Scientist: The target is an AraC family ligand binding domain-containing protein from Lentilactobacillus kisonensis: MEDHYISISCLPLPTFIQGGYAIFEPGENHPNRNDLQYFLLIFIVKGQLFISEDGENYTINANEMFILLPRHHHYSWKPTETQTEYYWVHFSITGKWVQAKEPVKVGSEIDIPTLHYFTPTVTMYLKKETVLYQ

The starting binder is a nanobody: QVQLQESGGGLVQPGGSLRLSCAASGRIRSDDSGSWFRQAPGKEREFVAVALPNGGNTFYADSVQGRFTVSRDDAKNTVYLQMNSLKPEDTAVYYCAIMRWLPGDGFERYWGQGTQVTVSS

A model of the two together, with the target as the first chain:
Amino acid sequence: MEDHYISISCLPLPTFIQGGYAIFEPGENHPNRNDLQYFLLIFIVKGQLFISEDGENYTINANEMFILLPRHHHYSWKPTETQTEYYWVHFSITGKWVQAKEPVKVGSEIDIPTLHYFTPTVTMYLKKETVLYQ
Amino acid sequence: QVQLQESGGGLVQPGGSLRLSCAASGRIRSDDSGSWFRQAPGKEREFVAVALPNGGNTFYADSVQGRFTVSRDDAKNTVYLQMNSLKPEDTAVYYCAIMRWLPGDGFERYWGQGTQVTVSS
């Protein structure tokens, strides 16, 4: 997969827009959209989602986090096969960000890491798909 | 709010055919999905067929693949299920459902009242 990291300037900080929890029966689907203004973070608790972004098909399994890009076309390339439960979050990035194969430091006018209390807020590096271990 | 009404169920012999209709009181939107589920006595409701939004593909449970066809009629605001080569195992109450997205990533589901299909010799 060519695009593997989303690198995000955290100055200004990412902005939470909305979040929720979805429970799908077998045979249900994620919305078909190409004009969502926000990043969409999905974390699968149970089951799986079958999501396409710009024609590339992904299978997102339980205990995985996945990030869909604003204004890209996403849809279900097939419906769920089992009961599927997931959290979702819409968030906005008004600063610079880039999707690339490798992590990329993205600039802000003030790139000062020294006031972070546990993570740098200047550039955040997220994988497109992340498996979360408990 | 959308209210759904199924029709076309009934008693049919094995090998027979039925066509179910699901009429909506409100408009079915192109970005809704239209689907069919069924529930036999003592069993959990199970997926049968879905027409994905925006003229997308149709999908079927393995047990009905090749025998059932889901479709929509834009002019009549109706979802259909054509059931061919019916088997006793297809005996169930059949429910129509519409899945509609909300702002954000939320969904609403609308269910019909159900229509009985009985396949018996």

How does it sit on the target?

Colleague: The structures and outcomes here are all computed, so every effect on binding is a prediction rather than a measurement. Numbering runs sequentially along each chain, without an antibody scheme.

In the binder's CDR3 loop, Asp105 pairs with target Arg33 and Arg109 with target Glu28, while Met99 and Phe107 rest against target Phe24 and Trp101 against target Pro31. In CDR2, Val50 and Phe59 cover target Pro79, and Leu52 touches target Asn29, which also hydrogen-bonds to Ser33 of CDR1. Framework residues Phe37 and Phe47 lie along the target loop from Glu25 to Gly27.

Scientist: Call the best design at each step the parent. How does predicted affinity change with binder glycine 106 to aspartate?

Colleague: It rises. Gly106 only grazes target Trp88, whereas aspartate lies against that ring and hydrogen-bonds to target Gln18. Adding a side chain probably puts unused surface to work. This variant becomes the parent.

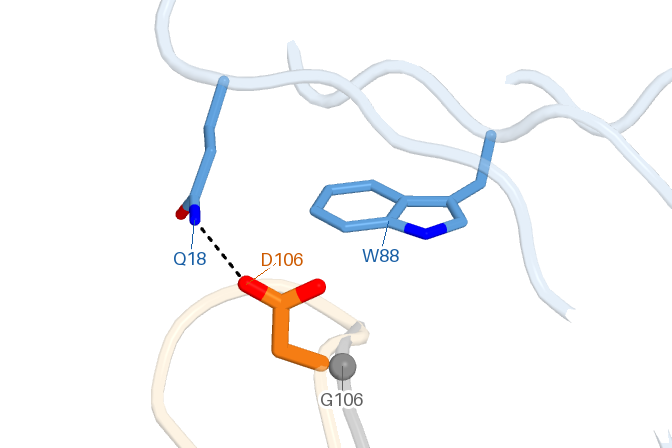
Glycine 106 to aspartate, with the old residue in gray, the new in orange, and target Gln18 and Trp88 in blue. Only one of the repeated predictions is pictured each time, with dashes for its possible hydrogen bonds; the description keeps to bonds found in a majority of the models.

Scientist: Does aspartate 105 to threonine compromise recognition of the target?

Colleague: Yes, severely, according to the prediction. In the parent, Asp105 forms a salt bridge with target Arg33, hydrogen-bonds to target His30 and His90, and touches target Leu40 and Trp88. Neutral threonine keeps only the Trp88 contact. A new backbone hydrogen bond from binder Leu102 to target Arg33 apparently cannot replace that network, and the parent stays.

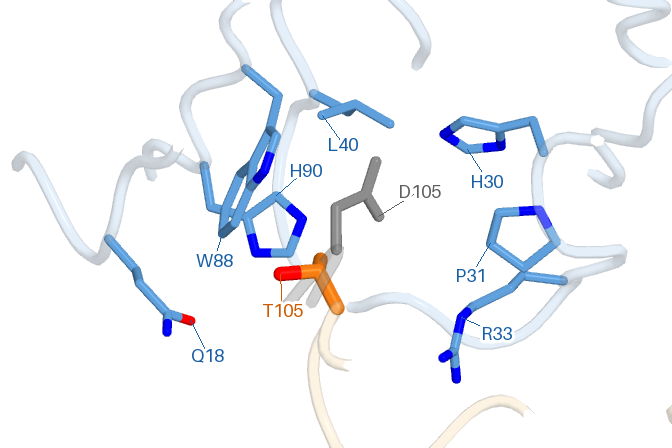
Aspartate 105 to threonine, among target His30, Arg33, Leu40, Trp88 and His90.

Scientist: Might the arginine 109 to tyrosine variant be expected to bind more poorly?

Colleague: Yes, much poorer binding is expected. Arg109 makes a salt bridge with target Glu28 and a hydrogen bond to the backbone of target Ile23. Tyrosine instead hydrogen-bonds to target Glu28 and the Glu25 backbone, and contacts shift at binder Ser33, Val50 and Phe59. Neutral hydrogen bonds seem a poor substitute for the charge pair, so arginine remains.

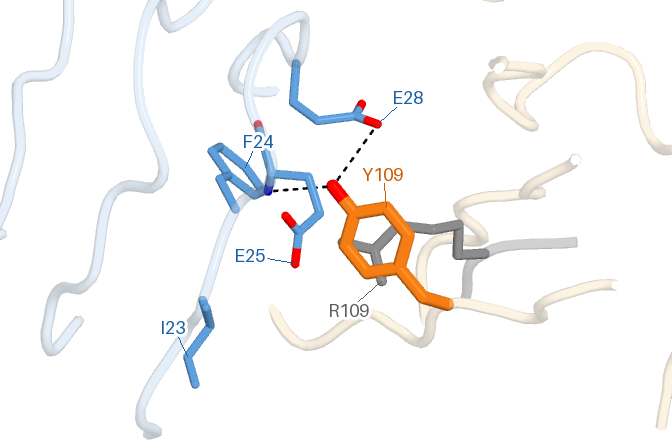
Arginine 109 to tyrosine, beside target Ile23, Phe24, Glu25 and Glu28.

Scientist: What does asparagine 54 to serine do to predicted affinity?

Colleague: It falls. Binder Asn54 leans on target Asn32, while serine finds no lasting contact, probably because it is too short. The replacement is dropped.

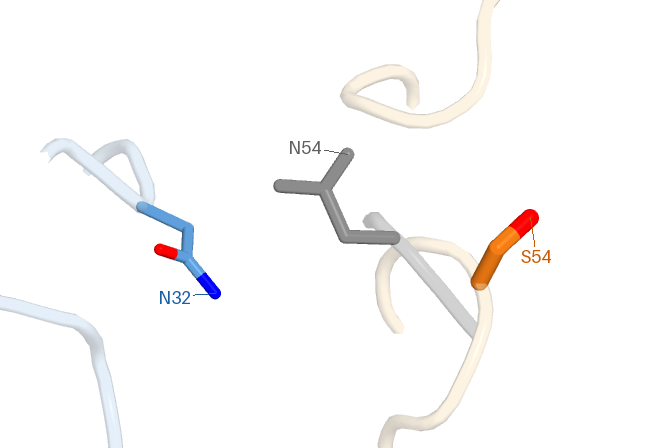
Asparagine 54 to serine, with target Asn32.

Scientist: Is recognition compromised by leucine 52 to aspartate?

Colleague: Yes, predicted recognition suffers. Leu52 rests against target Asn29, and aspartate turns that contact into a hydrogen bond. However, binder Ser33 loses its own bond to Asn29, binder Val50 leaves target Pro79, and the binder's Gly104 backbone releases target Arg33. The new bond appears to cost more than it brings, so leucine stays.

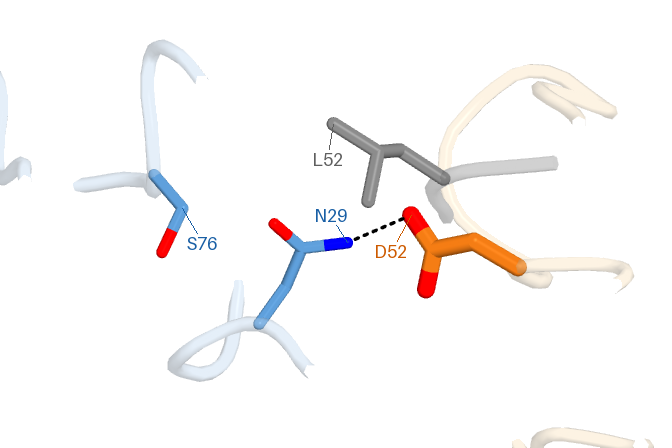
Leucine 52 to aspartate, near target Asn29 and Ser76.

Scientist: Should we expect poorer binding from arginine 109 to tryptophan?

Colleague: Yes, far poorer binding is predicted. Tryptophan cannot be placed reliably, so its contacts are unknown. It has no positive charge to offer target Glu28, which is a plausible cause. The parent is unchanged.

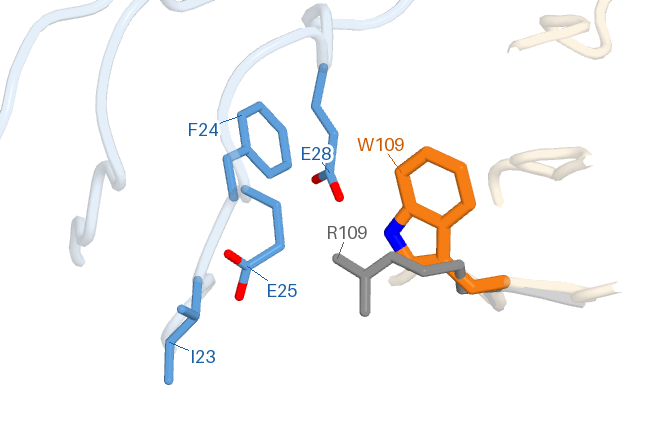
Arginine 109 to tryptophan, with target Ile23, Phe24, Glu25 and Glu28.

Scientist: And how does predicted affinity respond to arginine 109 to leucine?

Colleague: It falls steeply, again without a dependable structure to inspect. Two aromatic side chains and a smaller aliphatic one all fare badly, which points to the missing charge and hydrogen-bonding reach more than to ring bulk. Arginine is retained.

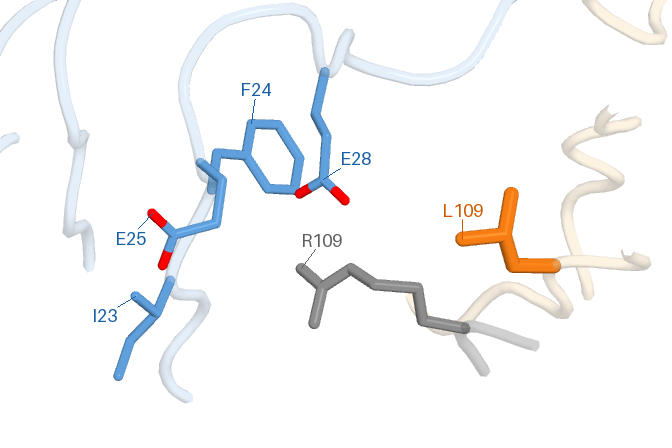
Arginine 109 to leucine, with the target stretch from Ile23 to Glu25 and Glu28.

Scientist: Does phenylalanine 59 to glutamine impair recognition?

Colleague: Yes, modelled recognition is weaker. Phe59 lies across target Lys78 and Pro79. Glutamine keeps the proline contact and hydrogen-bonds to target Asn29, but binder Ser33 loses that same partner and binder Val50 comes off Pro79. A flat ring probably suits the proline and the lysine's hydrocarbon stem better, and the parent keeps it.

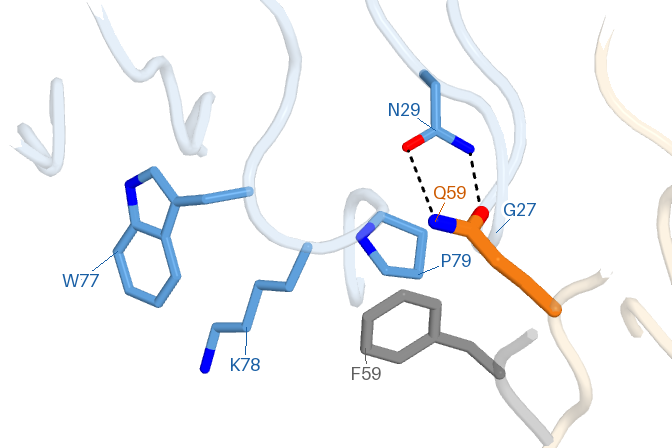
Phenylalanine 59 to glutamine, near target Asn29, Lys78 and Pro79.

Scientist: Might tryptophan 101 to arginine bind more poorly?

Colleague: Yes, it is expected to bind much more poorly. The parent's Trp101 spans target Phe24, Asn29, His30 and Pro31. Arginine touches only Pro31, and binder Asp105 loses its hydrogen bond to target His30. The broad indole likely covers this loop in a way a flexible, charged chain cannot, so tryptophan stays.

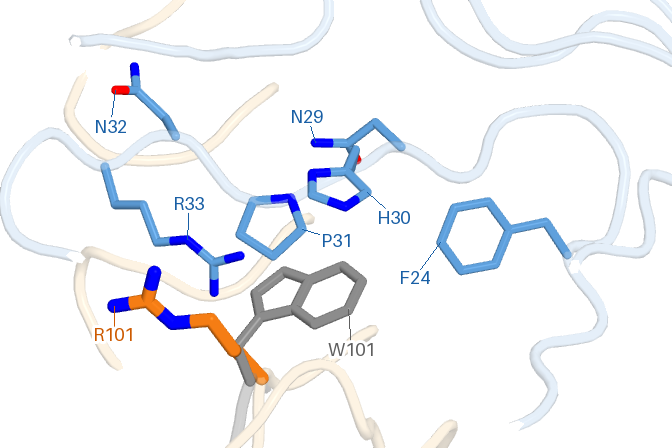
Tryptophan 101 to arginine, alongside target Phe24, Asn29, His30 and Pro31.

Scientist: Describe the change in predicted affinity from phenylalanine 59 to serine.

Colleague: It drops sharply. Serine gives up target Lys78 and scarcely reaches target Pro79, while binder Val50 moves from that proline to target Gly27. A small polar group seems to leave the patch uncovered, and this step is discarded.

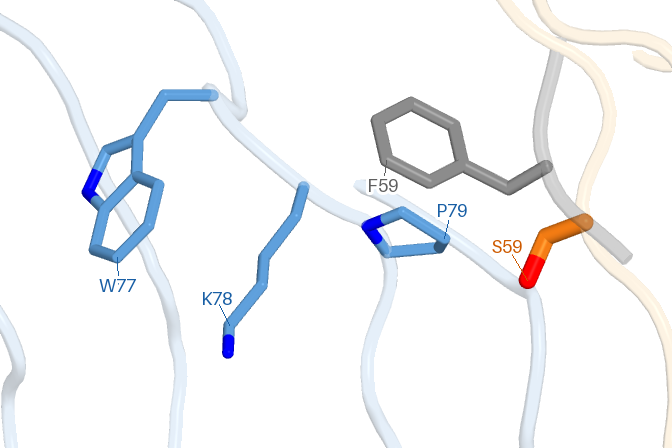
Phenylalanine 59 to serine, with target Trp77, Lys78 and Pro79.

Scientist: Does leucine 52 to histidine compromise recognition?

Colleague: Yes, the predicted loss is large. Histidine touches target Asn29 as leucine does, but binder Ser33 loses its bond to Asn29 and binder Val50 loses target Pro79. The ring may displace its neighbours, though the contacts don't fully explain the size of the loss. The parent stands.

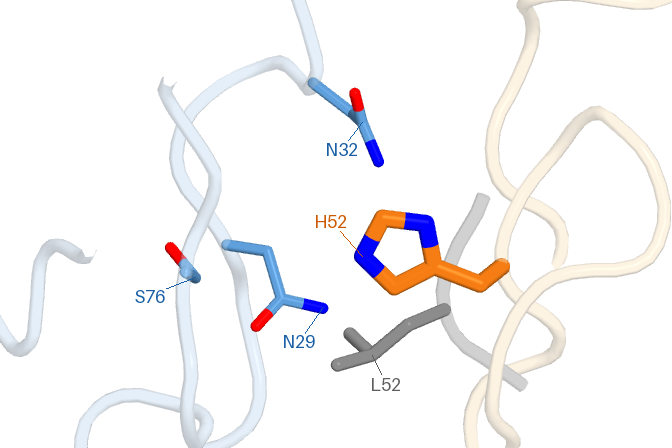
Leucine 52 to histidine, near target Asn29, Asn32 and Ser76.

Scientist: Would serine 33 to asparagine be expected to weaken binding?

Colleague: No; predicted binding is about the same. Both side chains hydrogen-bond to target Asn29, so either small polar group appears able to do the job. With no clear gain, serine stays.

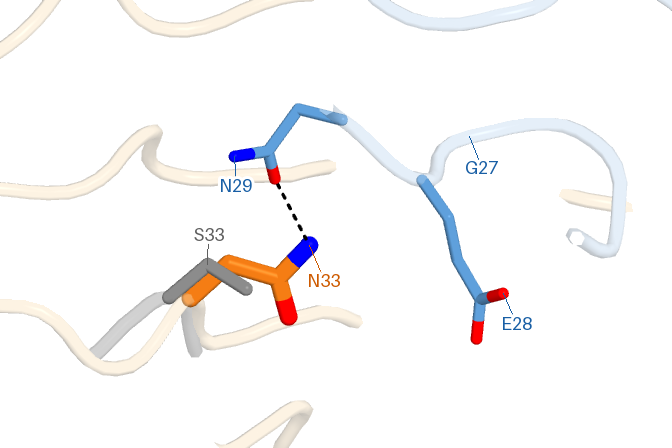
Serine 33 to asparagine, beside target Gly27, Glu28 and Asn29.

Scientist: What happens to predicted affinity with valine 50 to tyrosine?

Colleague: It falls a long way. Val50 sits against target Pro79, and no trustworthy arrangement emerges for tyrosine. The large ring may not fit, but there are no contacts to confirm that. Valine is kept.

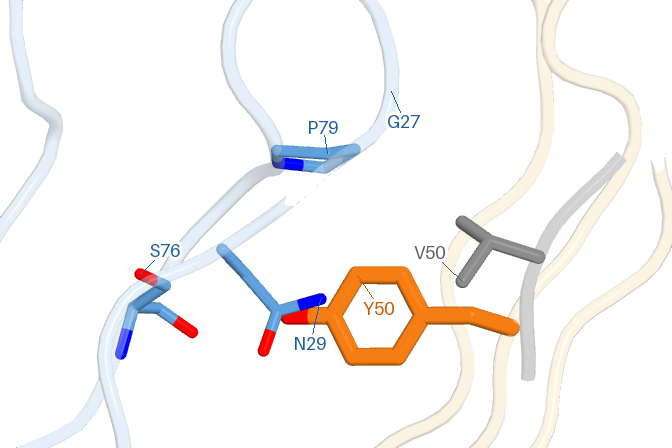
Valine 50 to tyrosine, with target Gly27, Asn29, Ser76 and Pro79.

Scientist: Does recognition suffer with methionine 99 to asparagine?

Colleague: Yes, it is predicted to weaken. Met99 lies against target Phe24 and Glu28. Asparagine hydrogen-bonds to Glu28 but abandons Phe24, and binder Arg109 loses its bond to the backbone of target Ile23. Methionine's longer, nonpolar chain probably suits the aromatic ring better, and it stays.

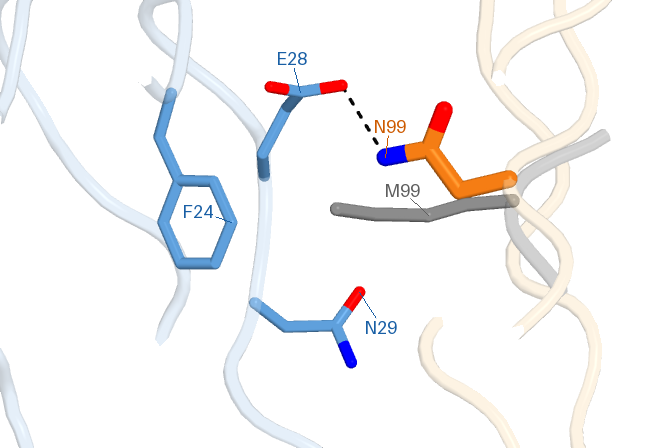
Methionine 99 to asparagine, near target Phe24, Glu28 and Asn29.

Scientist: Might the aspartate 105 to tyrosine variant bind more poorly?

Colleague: Yes, poorer binding is expected. Tyrosine keeps a hydrogen bond to target His30 and spreads over target Pro31, Leu40, Trp88 and His90, while binder Asn54 and Leu102 gain hydrogen bonds. Yet the salt bridge to target Arg33 and the hydrogen bond to His90 disappear, and binder Phe37 leaves target Glu25. Extra packing seems to repay only part of the lost charge, so the parent remains.

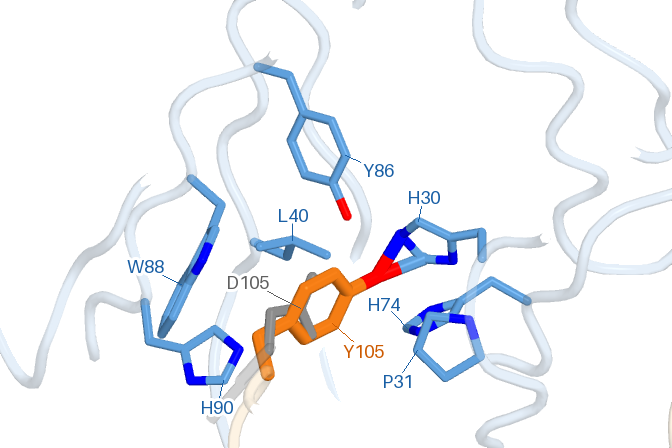
Aspartate 105 to tyrosine, among target His30, Pro31, Leu40, Trp88 and His90.

Scientist: How does phenylalanine 59 to proline affect predicted affinity?

Colleague: It falls heavily. Proline touches target Gly27 and Pro79 but misses Lys78. Binder Ser33 and Val50 also lose target Asn29 and Pro79, respectively. Proline lacks the aromatic ring's reach and may distort the backbone as well. Phenylalanine is retained.

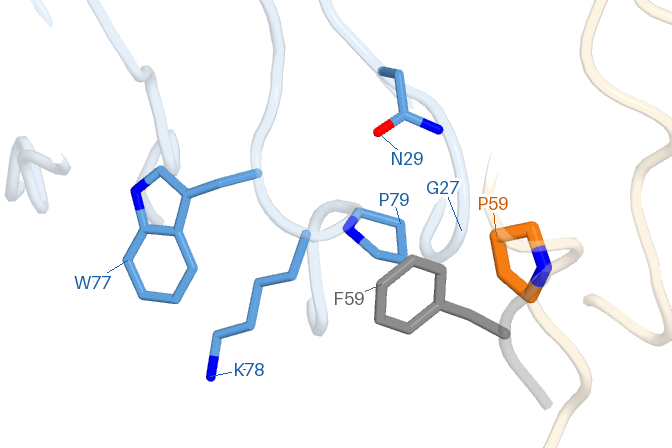
Phenylalanine 59 to proline, with target Gly27, Asn29, Lys78 and Pro79.

Scientist: Does aspartate 105 to glutamate compromise recognition?

Colleague: No, predicted recognition improves. Glutamate preserves the salt bridge to target Arg33, the hydrogen bonds to target His30 and His90, and the contacts with target Leu40 and Trp88, and it now also presses against His90. Binder Leu52 gains target Lys78 and Pro79, and binder Trp101 hydrogen-bonds to the backbone of target Asn29, although binder Phe37 loses target Glu25. The extra methylene may let the carboxylate keep its partners while nearby loops settle. This becomes the parent, with Asp106 carried along.

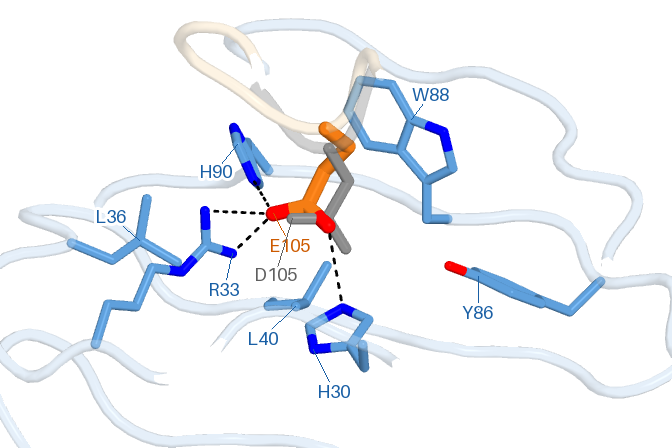
Aspartate 105 to glutamate, among target His30, Arg33, Leu40, Trp88 and His90.

Scientist: Might leucine 52 to alanine be expected to bind more poorly?

Colleague: Yes, much poorer binding is predicted. Leu52 now bridges target Asn29, Lys78 and Pro79, and alanine holds none of them steadily. Binder Ser33 and Pro53 also lose target Asn29, and binder Val50 loses target Pro79. Leucine's size and shape appear to support this whole cluster, so it stays.

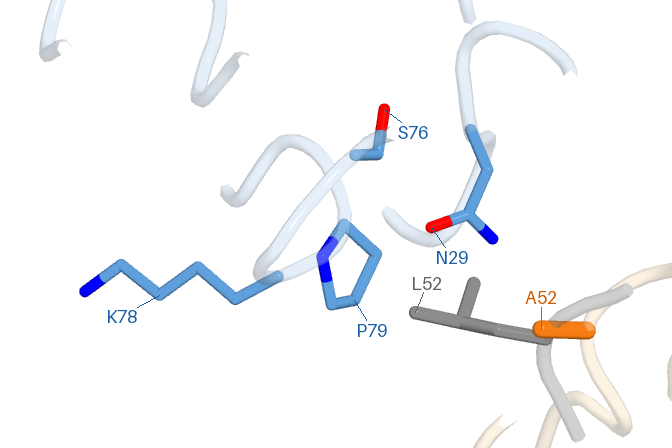
Leucine 52 to alanine, near target Asn29, Ser76, Lys78 and Pro79.

Scientist: Which design comes out best overall?

Colleague: The one combining glycine 106 to aspartate with aspartate 105 to glutamate. It is predicted to bind far better than the start, with moderate confidence in its modelled interface.

Its sequence is: QVQLQESGGGLVQPGGSLRLSCAASGRIRSDDSGSWFRQAPGKEREFVAVALPNGGNTFYADSVQGRFTVSRDDAKNTVYLQMNSLKPEDTAVYYCAIMRWLPGEDFERYWGQGTQVTVSS

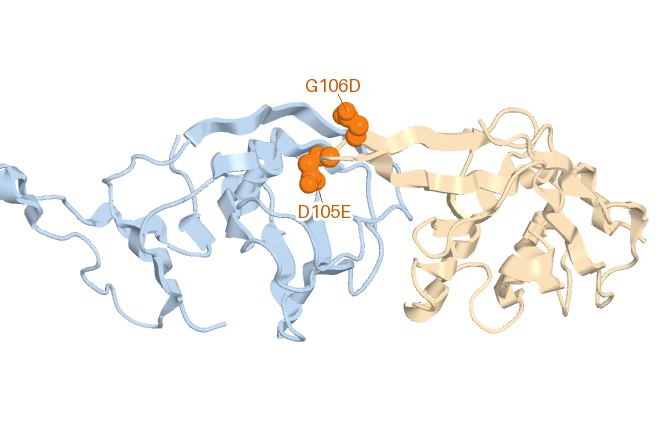
The final complex, with the target in pale blue, the binder in pale orange, and the changed side chains Glu105 and Asp106 as orange spheres.

Scientist: So what does this target want from a binder?

Colleague: The predictions favor matched charges in CDR3. Binder position 105 does best with a carboxylate facing target Arg33, His30 and His90, with glutamate ahead of aspartate. Aspartate at 106 adds contact with target Gln18 and Trp88, and arginine at 109 pairs with target Glu28.

Around those charges, they favor well-fitted nonpolar side chains: binder Trp101 and Met99 over target Phe24 and the adjoining loop, and binder Val50, Leu52 and Phe59 around target Pro79. Asparagine is preferred to serine at binder position 54, while either serves at 33.

They argue against removing the charge at binder positions 105 or 109, putting a large ring at 50, or trading the side chains at 52, 59, 99 and 101 for smaller or more polar ones, even when the trade adds a hydrogen bond.